Designing an antibody Fv against a Legionella DUF1311 domain-containing protein

Target sequence: MINMKLKATLIACLSVLTLSSYANSSENKEVILQQCHDLASTVASLVSSQAKKTCAEKLVIASLHIDTAADWIVEDVHSAAKQELDNAIYSLQYAELNSCNRYIQISHSKLEAQRIKSLL

Starting Fv: VH: EVQLVESGGGLVQPGGSLRLSCAASGFTLSGLFMHWVRQAPGKGLEWVASIYVPSGPTSYADSVKGRFTISADTSKNTAYLQMNSLRAEDTAVYYCARAEFDPGTGPKYIGYWGQGTLVTVSS VL: DIQMTQSPSSLSASVGDRVTITCRASQSISNRLAWYQQKPGKAPKLLIYSASTLQSGVPSRFSGSRSGTDFTLTISSLQPEDFATYYCQQTYLLRRTFGQGTKVEIK

Predicted starting complex, target first:
Amino acid sequence: MINMKLKATLIACLSVLTLSSYANSSENKEVILQQCHDLASTVASLVSSQAKKTCAEKLVIASLHIDTAADWIVEDVHSAAKQELDNAIYSLQYAELNSCNRYIQISHSKLEAQRIKSLL
Amino acid sequence: EVQLVESGGGLVQPGGSLRLSCAASGFTLSGLFMHWVRQAPGKGLEWVASIYVPSGPTSYADSVKGRFTISADTSKNTAYLQMNSLRAEDTAVYYCARAEFDPGTGPKYIGYWGQGTLVTVSS
Amino acid sequence: DIQMTQSPSSLSASVGDRVTITCRASQSISNRLAWYQQKPGKAPKLLIYSASTLQSGVPSRFSGSRSGTDFTLTISSLQPEDFATYYCQQTYLLRRTFGQGTKVEIK
């Protein structure tokens, strides 16, 4: 009697957990896509404040890689999305370390790209 | 001067194949999004396929998936649409198009269109 | 896939009229929407991108706005050269879907 009630409770808990994981995964994908698009727009908005051409170019490249990662996420190709985010992180790190204007916002954008990558 | 010139359209029987070309001049394709958009006679615009040049990602409309392949050859600065298993409903003017990126205001959507090339699928 | 529902399918208007065309996305697309004008026998022309940003060389009588998933193209005072078909397009996903178009005809 006790073993049957315990097994039924465990099965019900596992079913609830799997449904919650599935629902959260679908909602997470839409949230992650929005976060990618918002981050790409934020990085793009920093370009106009750059005095150094190389800083502007790196921020444009980073923004494009973040948008491209979103396209890979839509296709469920997470390895390609992670690679695009790594390319963006590389470009943001260059800008962070090379006296680009708005470096605090650049650093926060790099950390956000790393955080988004960790959700994949 | 930015130009996109489509070619390769024509009359083809159902079940046949065509390859459309989009020759670009005045810019390089690498690192850009390119699109094919079609318009059946008297109808609206229908997106067909997109590529981030040259290696992807790619995406296709459900109506053409498995039959059409978008690609690009950066050495020829040309995008392609390989169309297989053609059907009467594929009859349309096919445009190639380029997306632009504008730092500070975000990506521009299709800023440049070719003149189009007509594909007619008929017995 | 993101469906774009455009309305009306056609309208008749006089020179000088204010014209409003709407487009609804089936899901959130942020501001990633473009408007195009197409005249008979010609390729489409970009008017507005990012929902509300006017393309260079487009007259200021054209404007775009967003409220949630509803997008609006407005022509404040219709001119003879504005009789055309207008399309919205979502650019949130690589699957670049269009609205079905709105034909603006002279009354």

HC and LC denote the antibody's heavy and light chains, each numbered sequentially. Residues without a chain label belong to the target. Every structure and binding outcome here is computed, not measured.

The site is largely helical and mixes hydrophobic side chains with acidic ones. Initially, HC Y52 in CDR-H2 rests on T68, and HC P57 on T68, D71 and W72. In CDR-H3, HC F101 meets V60 and HC P103 meets V47. LC R32 in CDR-L1 forms a salt bridge with D67, LC Y92 in CDR-L3 hydrogen-bonds to Q34, and both pack against and hydrogen-bond to H37. Each design is compared with the baseline, the best one so far.

1. Binding-wise, the HC G104P plus LC L94Y variant is predicted to be impaired. The original residues only graze the target, HC G104 (CDR-H3) at A44 and LC L94 (CDR-L3) at D71. Proline restricts the backbone and tyrosine adds bulk, but the variant has no reliable pose, and neither substitution can be singled out.

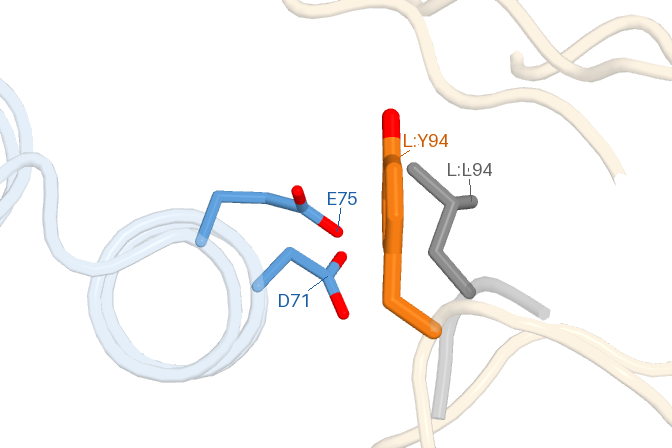
LC L94Y overlaid on the earlier pose near D71 and E75, with the old side chain gray, the new one orange and target residues blue. Only one of the repeated predictions is pictured each time, with dashes for its possible hydrogen bonds; the description keeps to bonds found in a majority of the models.

2. The predicted effect of LC L93Q on binding is a large reduction. This CDR-L3 leucine lightly touches D71 and V74, and the glutamine variant cannot be placed confidently. Leucine may suit the surface beside V74 or help shape the loop, though such faint contacts hardly explain the size of the loss.

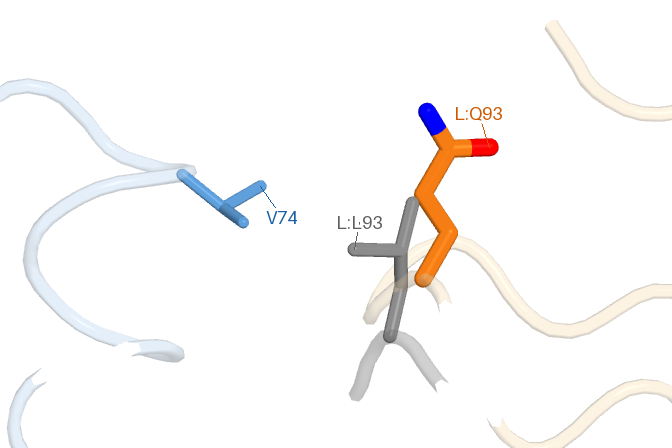
LC L93Q overlaid on the earlier pose beside V74.

3. Binding after HC T58R is expected to deteriorate. The CDR-H2 threonine just brushes E75, so arginine might seem a natural partner for that acid. However, no dependable pose emerges to support a salt bridge, and the contacts leave the loss unexplained.

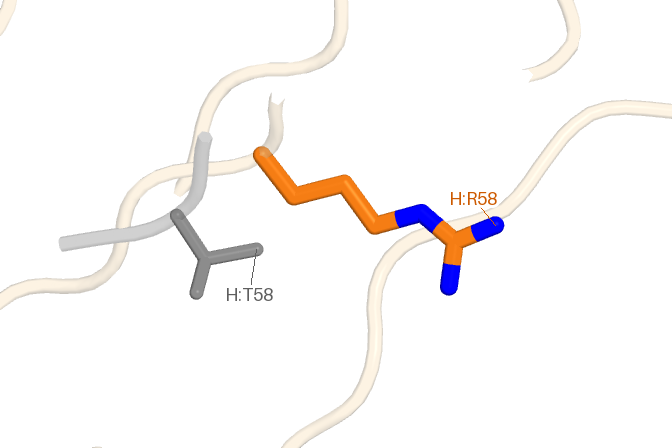
HC T58R, with no target residue near enough to draw.

4. With HC F33Y and LC R32F, L93Y and L94R, the modelled complex seems more loosely bound. Phenylalanine cannot reproduce the LC R32 salt bridge to D67 or its side-chain hydrogen bonding, which is a plausible cost. The other three positions have only light contacts, including HC F33 (CDR-H1) at T68 and D71. The new pose is uncertain, and the four effects cannot be separated.

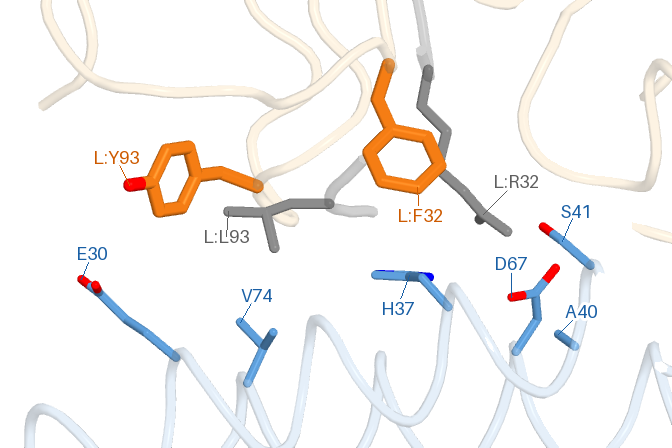
LC R32F and L93Y overlaid on the earlier pose, with E30, H37, A40, S41, D67 and V74.

5. The predicted grip of the LC L94R variant loosens. This isolates one substitution from design 4, putting a positive charge where leucine skims D71. As in design 3, there is no trustworthy pose, so a nearby acid seems insufficient reason to install arginine.

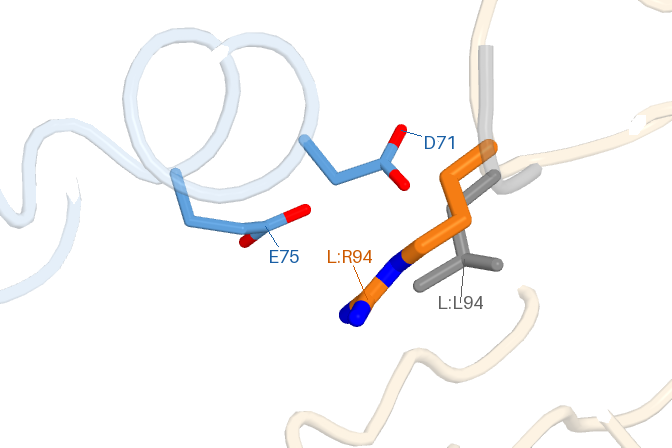
LC L94R overlaid on the earlier pose near D71 and E75.

6. LC Y92W likely makes the Fv a looser binder, by prediction. Tyrosine stacks against H37 while hydrogen-bonding to Q34. Tryptophan stays aromatic, but is larger and lacks the hydroxyl, so it may fit this spot poorly. Its own contacts cannot be assigned with confidence.

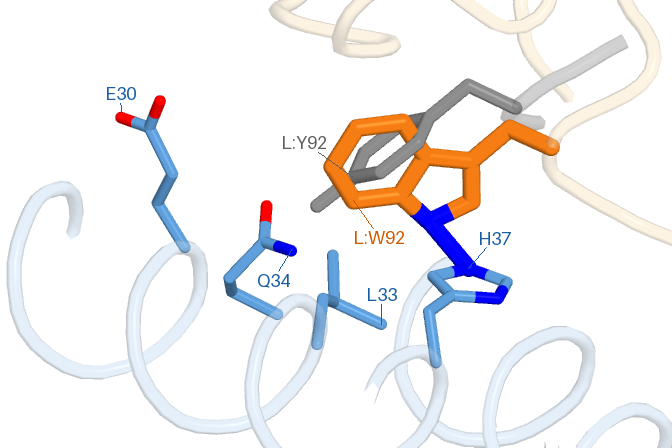
LC Y92W with E30, L33, Q34 and H37.

7. Binding-wise, the HC G104V plus LC Y92L variant is predicted to be severely impaired, with no reliable pose. Leucine offers neither a ring for H37 nor a hydroxyl for Q34. That fits design 6, although replacing the flexible glycine near A44 with a branched residue could also contribute.

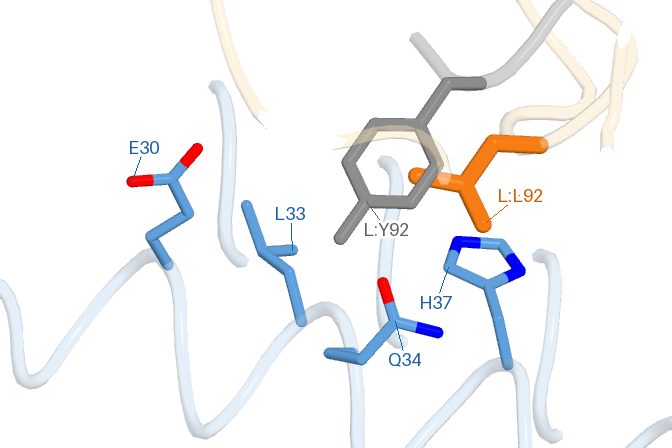
LC Y92L with E30, L33, Q34 and H37.

8. The computed effect of HC P107S on binding is an improvement. Proline and serine both only graze D67, and the differences lie elsewhere. HC Y52 gains packing on W72, HC S59 on E75 and HC F101 on D67, while HC P57 loses T68, HC F101 loses V60 and HC P103 loses V47. Removing proline's constraint may let CDR-H3 settle differently. This becomes the baseline.

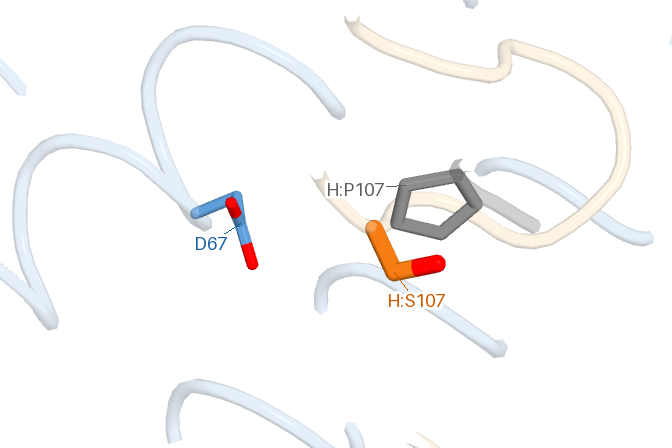
HC P107S beside D67.

9. Binding after HC P57L and HC G104R is predicted to improve. Leucine keeps proline's contact with W72, a sensible partner for a hydrophobic side chain, while arginine only skims A44 and S45. HC F101 regains V60, but HC S59 loses its packing on E75 and LC R96 loses a salt bridge to D71. The contacts do not reveal which substitution helps, and both carry forward.

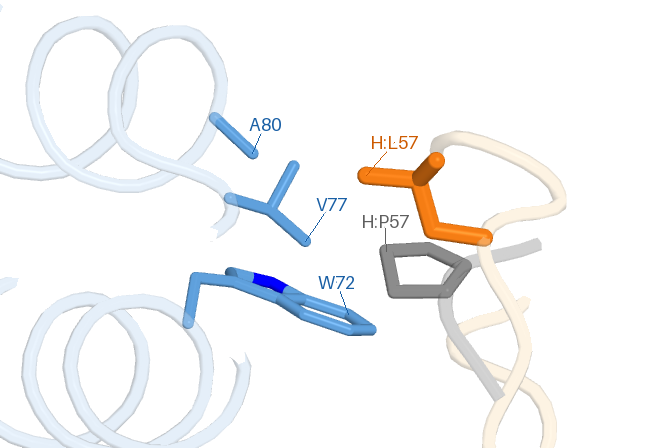
HC P57L with W72, V77 and A80.

10. With HC Y52Q, P103I, S107K and K108Y, the modelled complex seems much more loosely bound. In the baseline, HC K108 in CDR-H3 bridges both D67 and D71 and hydrogen-bonds to T68. Tyrosine trades all that for packing on L64, a likely cost. HC Q52 hydrogen-bonds to W72 and E84 but leaves T68, HC I103 retains V60, and HC K107 finds no steady partner. The LC R96 bridge to D71 returns, without rescuing the design.

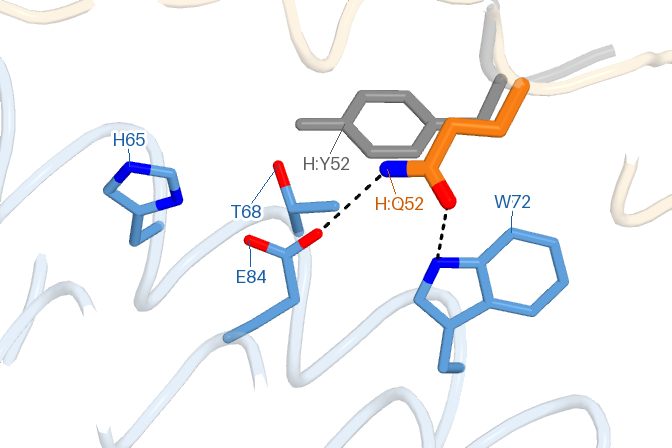
HC Y52Q with H65, T68, W72 and E84.

11. The predicted grip of the variant carrying HC Y52K, S107V and K108Y with LC L94N loosens sharply. HC K52 takes over the salt bridges to D67 and D71, while HC Y108 lies against L64 and D67, and HC V107 makes no stable contact. Meanwhile, W72 loses packing from HC positions 33 and 52 and LC position 94. Supplying the charge from another loop may not be enough when the cover over W72 is stripped away.

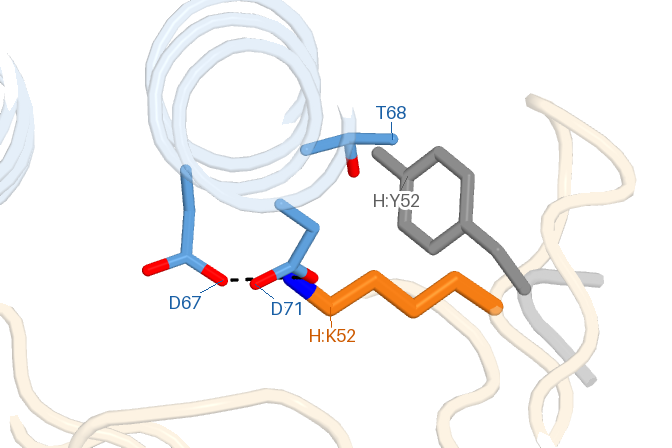
HC Y52K with D67, T68 and D71, the old binder overlaid on the new pose.

12. HC R104V and K108Q with LC S30D and L93D likely make a far looser binder in the model. HC Q108 hydrogen-bonds to D67 but cannot form salt bridges. LC D93 puts a charge against hydrophobic V74, and LC D30 in CDR-L1 gains a hydrogen bond to Q34 while approaching the like-charged D38. HC V104 merely brushes A44. Losing HC K108 is the common thread with designs 10 and 11, though it is never tested alone.

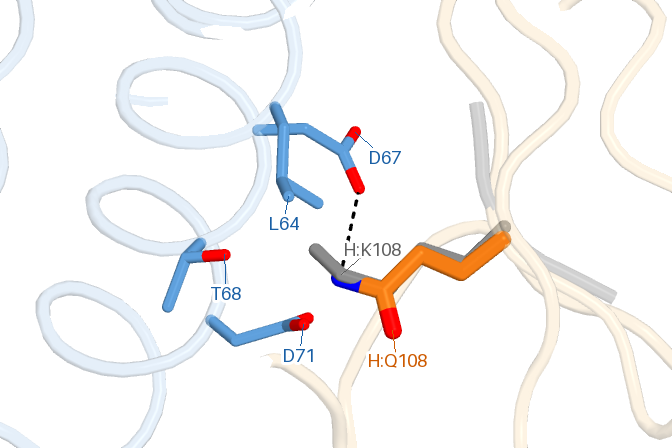
HC K108Q with L64, D67, T68 and D71.

13. Binding-wise, the variant with HC Y52W, F101Y and T105Q plus LC R32W is predicted to be greatly impaired. Some contacts look attractive: HC W52 adds L64 and E84, and HC Y101 hydrogen-bonds to S63. However, HC Y101 leaves V60, HC Q105 loses the backbone hydrogen bond to S41, and LC W32 keeps only packing on H37, giving up its hydrogen bonds and the D67 salt bridge. Those losses may outweigh the added aromatic surface.

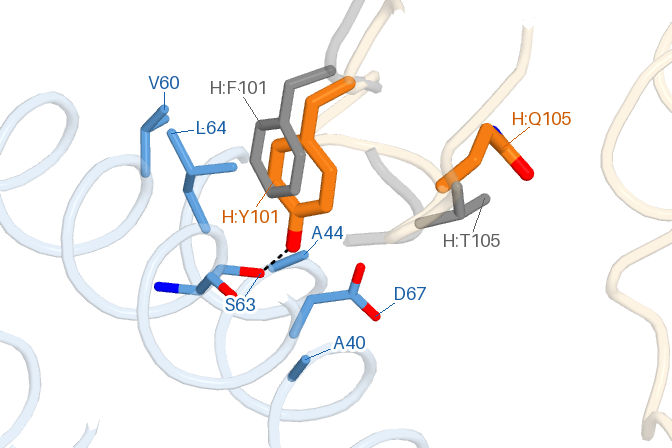
HC F101Y and T105Q with A40, A44, V60, S63, L64 and D67.

14. The predicted effect of HC G31A, Y52H and S59T with LC S30D is an improvement in binding. Histidine preserves ring packing on T68 and W72, and threonine preserves serine's hydrogen bond to E75. In CDR-H1, HC A31 now grazes L64 and HC L32 packs against it. LC D30 again bonds to Q34 despite nearby D38, while LC R32 and LC Y92 each lose a backbone-mediated hydrogen bond with H37. Modest additions around an intact core may explain the gain, and all four substitutions enter the baseline.

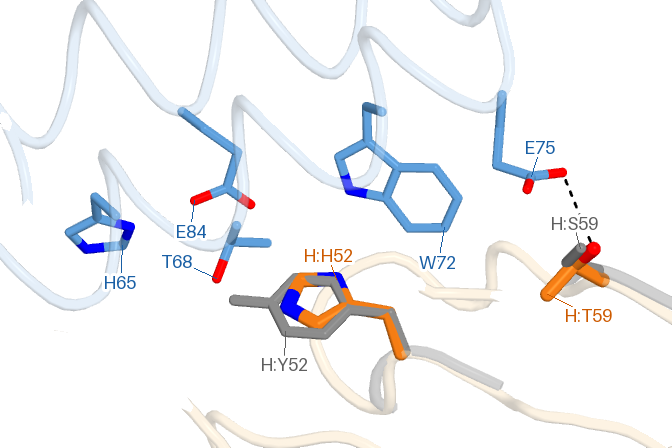
HC Y52H and S59T with H65, T68, W72, E75 and E84.

15. Binding after HC F33V and T59P is predicted to deteriorate markedly. HC F33 spans T68, D71 and W72, whereas the smaller valine holds no steady contact. Proline lacks the hydroxyl that suits E75. The pose shifts, with HC S55 and HC L57 gaining contacts while HC L32 loses L64, HC H52 loses W72 and HC F101 loses S63. Either substitution could be responsible.

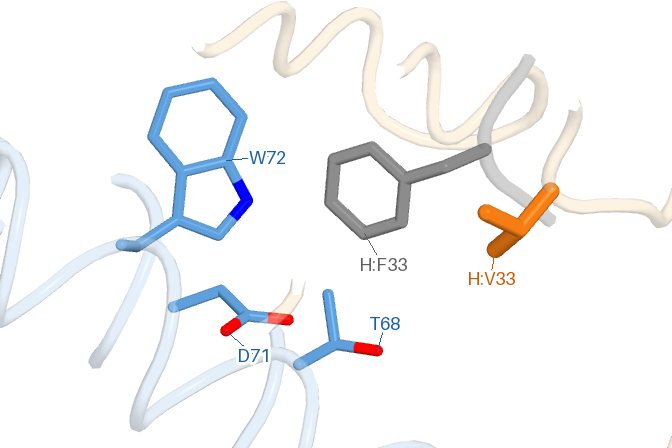
HC F33V with T68, D71 and W72.

16. With HC A31V and LC Y92A, the modelled complex seems more loosely bound. Valine loses alanine's light touch on L64. LC A92 makes a backbone hydrogen bond to H37 but gives up tyrosine's packing on L33 and H37 and its bond to Q34. Together with designs 6 and 7, this suggests that tyrosine's ring and hydroxyl suit the position.

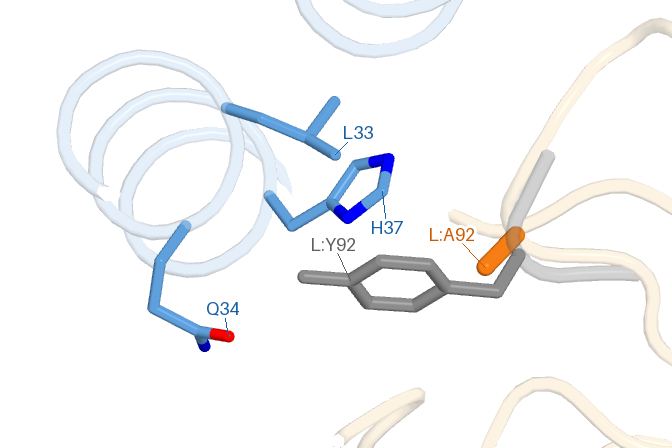
LC Y92A with L33, Q34 and H37.

Design 14 is the best overall, with a confidently modelled interface and far better predicted binding than the start. It carries HC G31A, Y52H, P57L, S59T, G104R and P107S, plus LC S30D.

Final Fv: VH: EVQLVESGGGLVQPGGSLRLSCAASGFTLSALFMHWVRQAPGKGLEWVASIHVPSGLTTYADSVKGRFTISADTSKNTAYLQMNSLRAEDTAVYYCARAEFDPRTGSKYIGYWGQGTLVTVSS VL: DIQMTQSPSSLSASVGDRVTITCRASQSIDNRLAWYQQKPGKAPKLLIYSASTLQSGVPSRFSGSRSGTDFTLTISSLQPEDFATYYCQQTYLLRRTFGQGTKVEIK

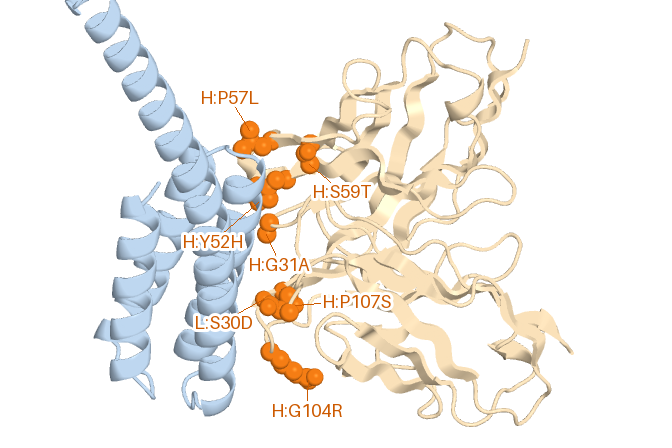
The final complex, with the target pale blue, the binder pale orange and side chains that differ from the start as orange spheres.

The predictions favor positive charge placed precisely at the target's acids, with HC K108 reaching D67 and D71 and LC R32 reaching D67. Around T68 and W72, they favor rings at HC 33 and 52, supported by leucines at HC 57 and LC 94. The V60 and L64 patch suits nonpolar HC F101, P103 and L32, and V74 suits LC L93. At the edges, the preferred designs keep LC Y92 against L33, Q34 and H37, a small hydroxyl-bearing residue at HC 59 for E75, and the HC T105 backbone bond to S41. Serine is favored over proline at HC 107.

Several of these preferences are inferred from combined substitutions. With that caveat, the predictions argue against removing HC K108 or LC R32, shrinking HC F33, replacing LC Y92, making LC L93 polar, or adding arginine merely because an acid is nearby.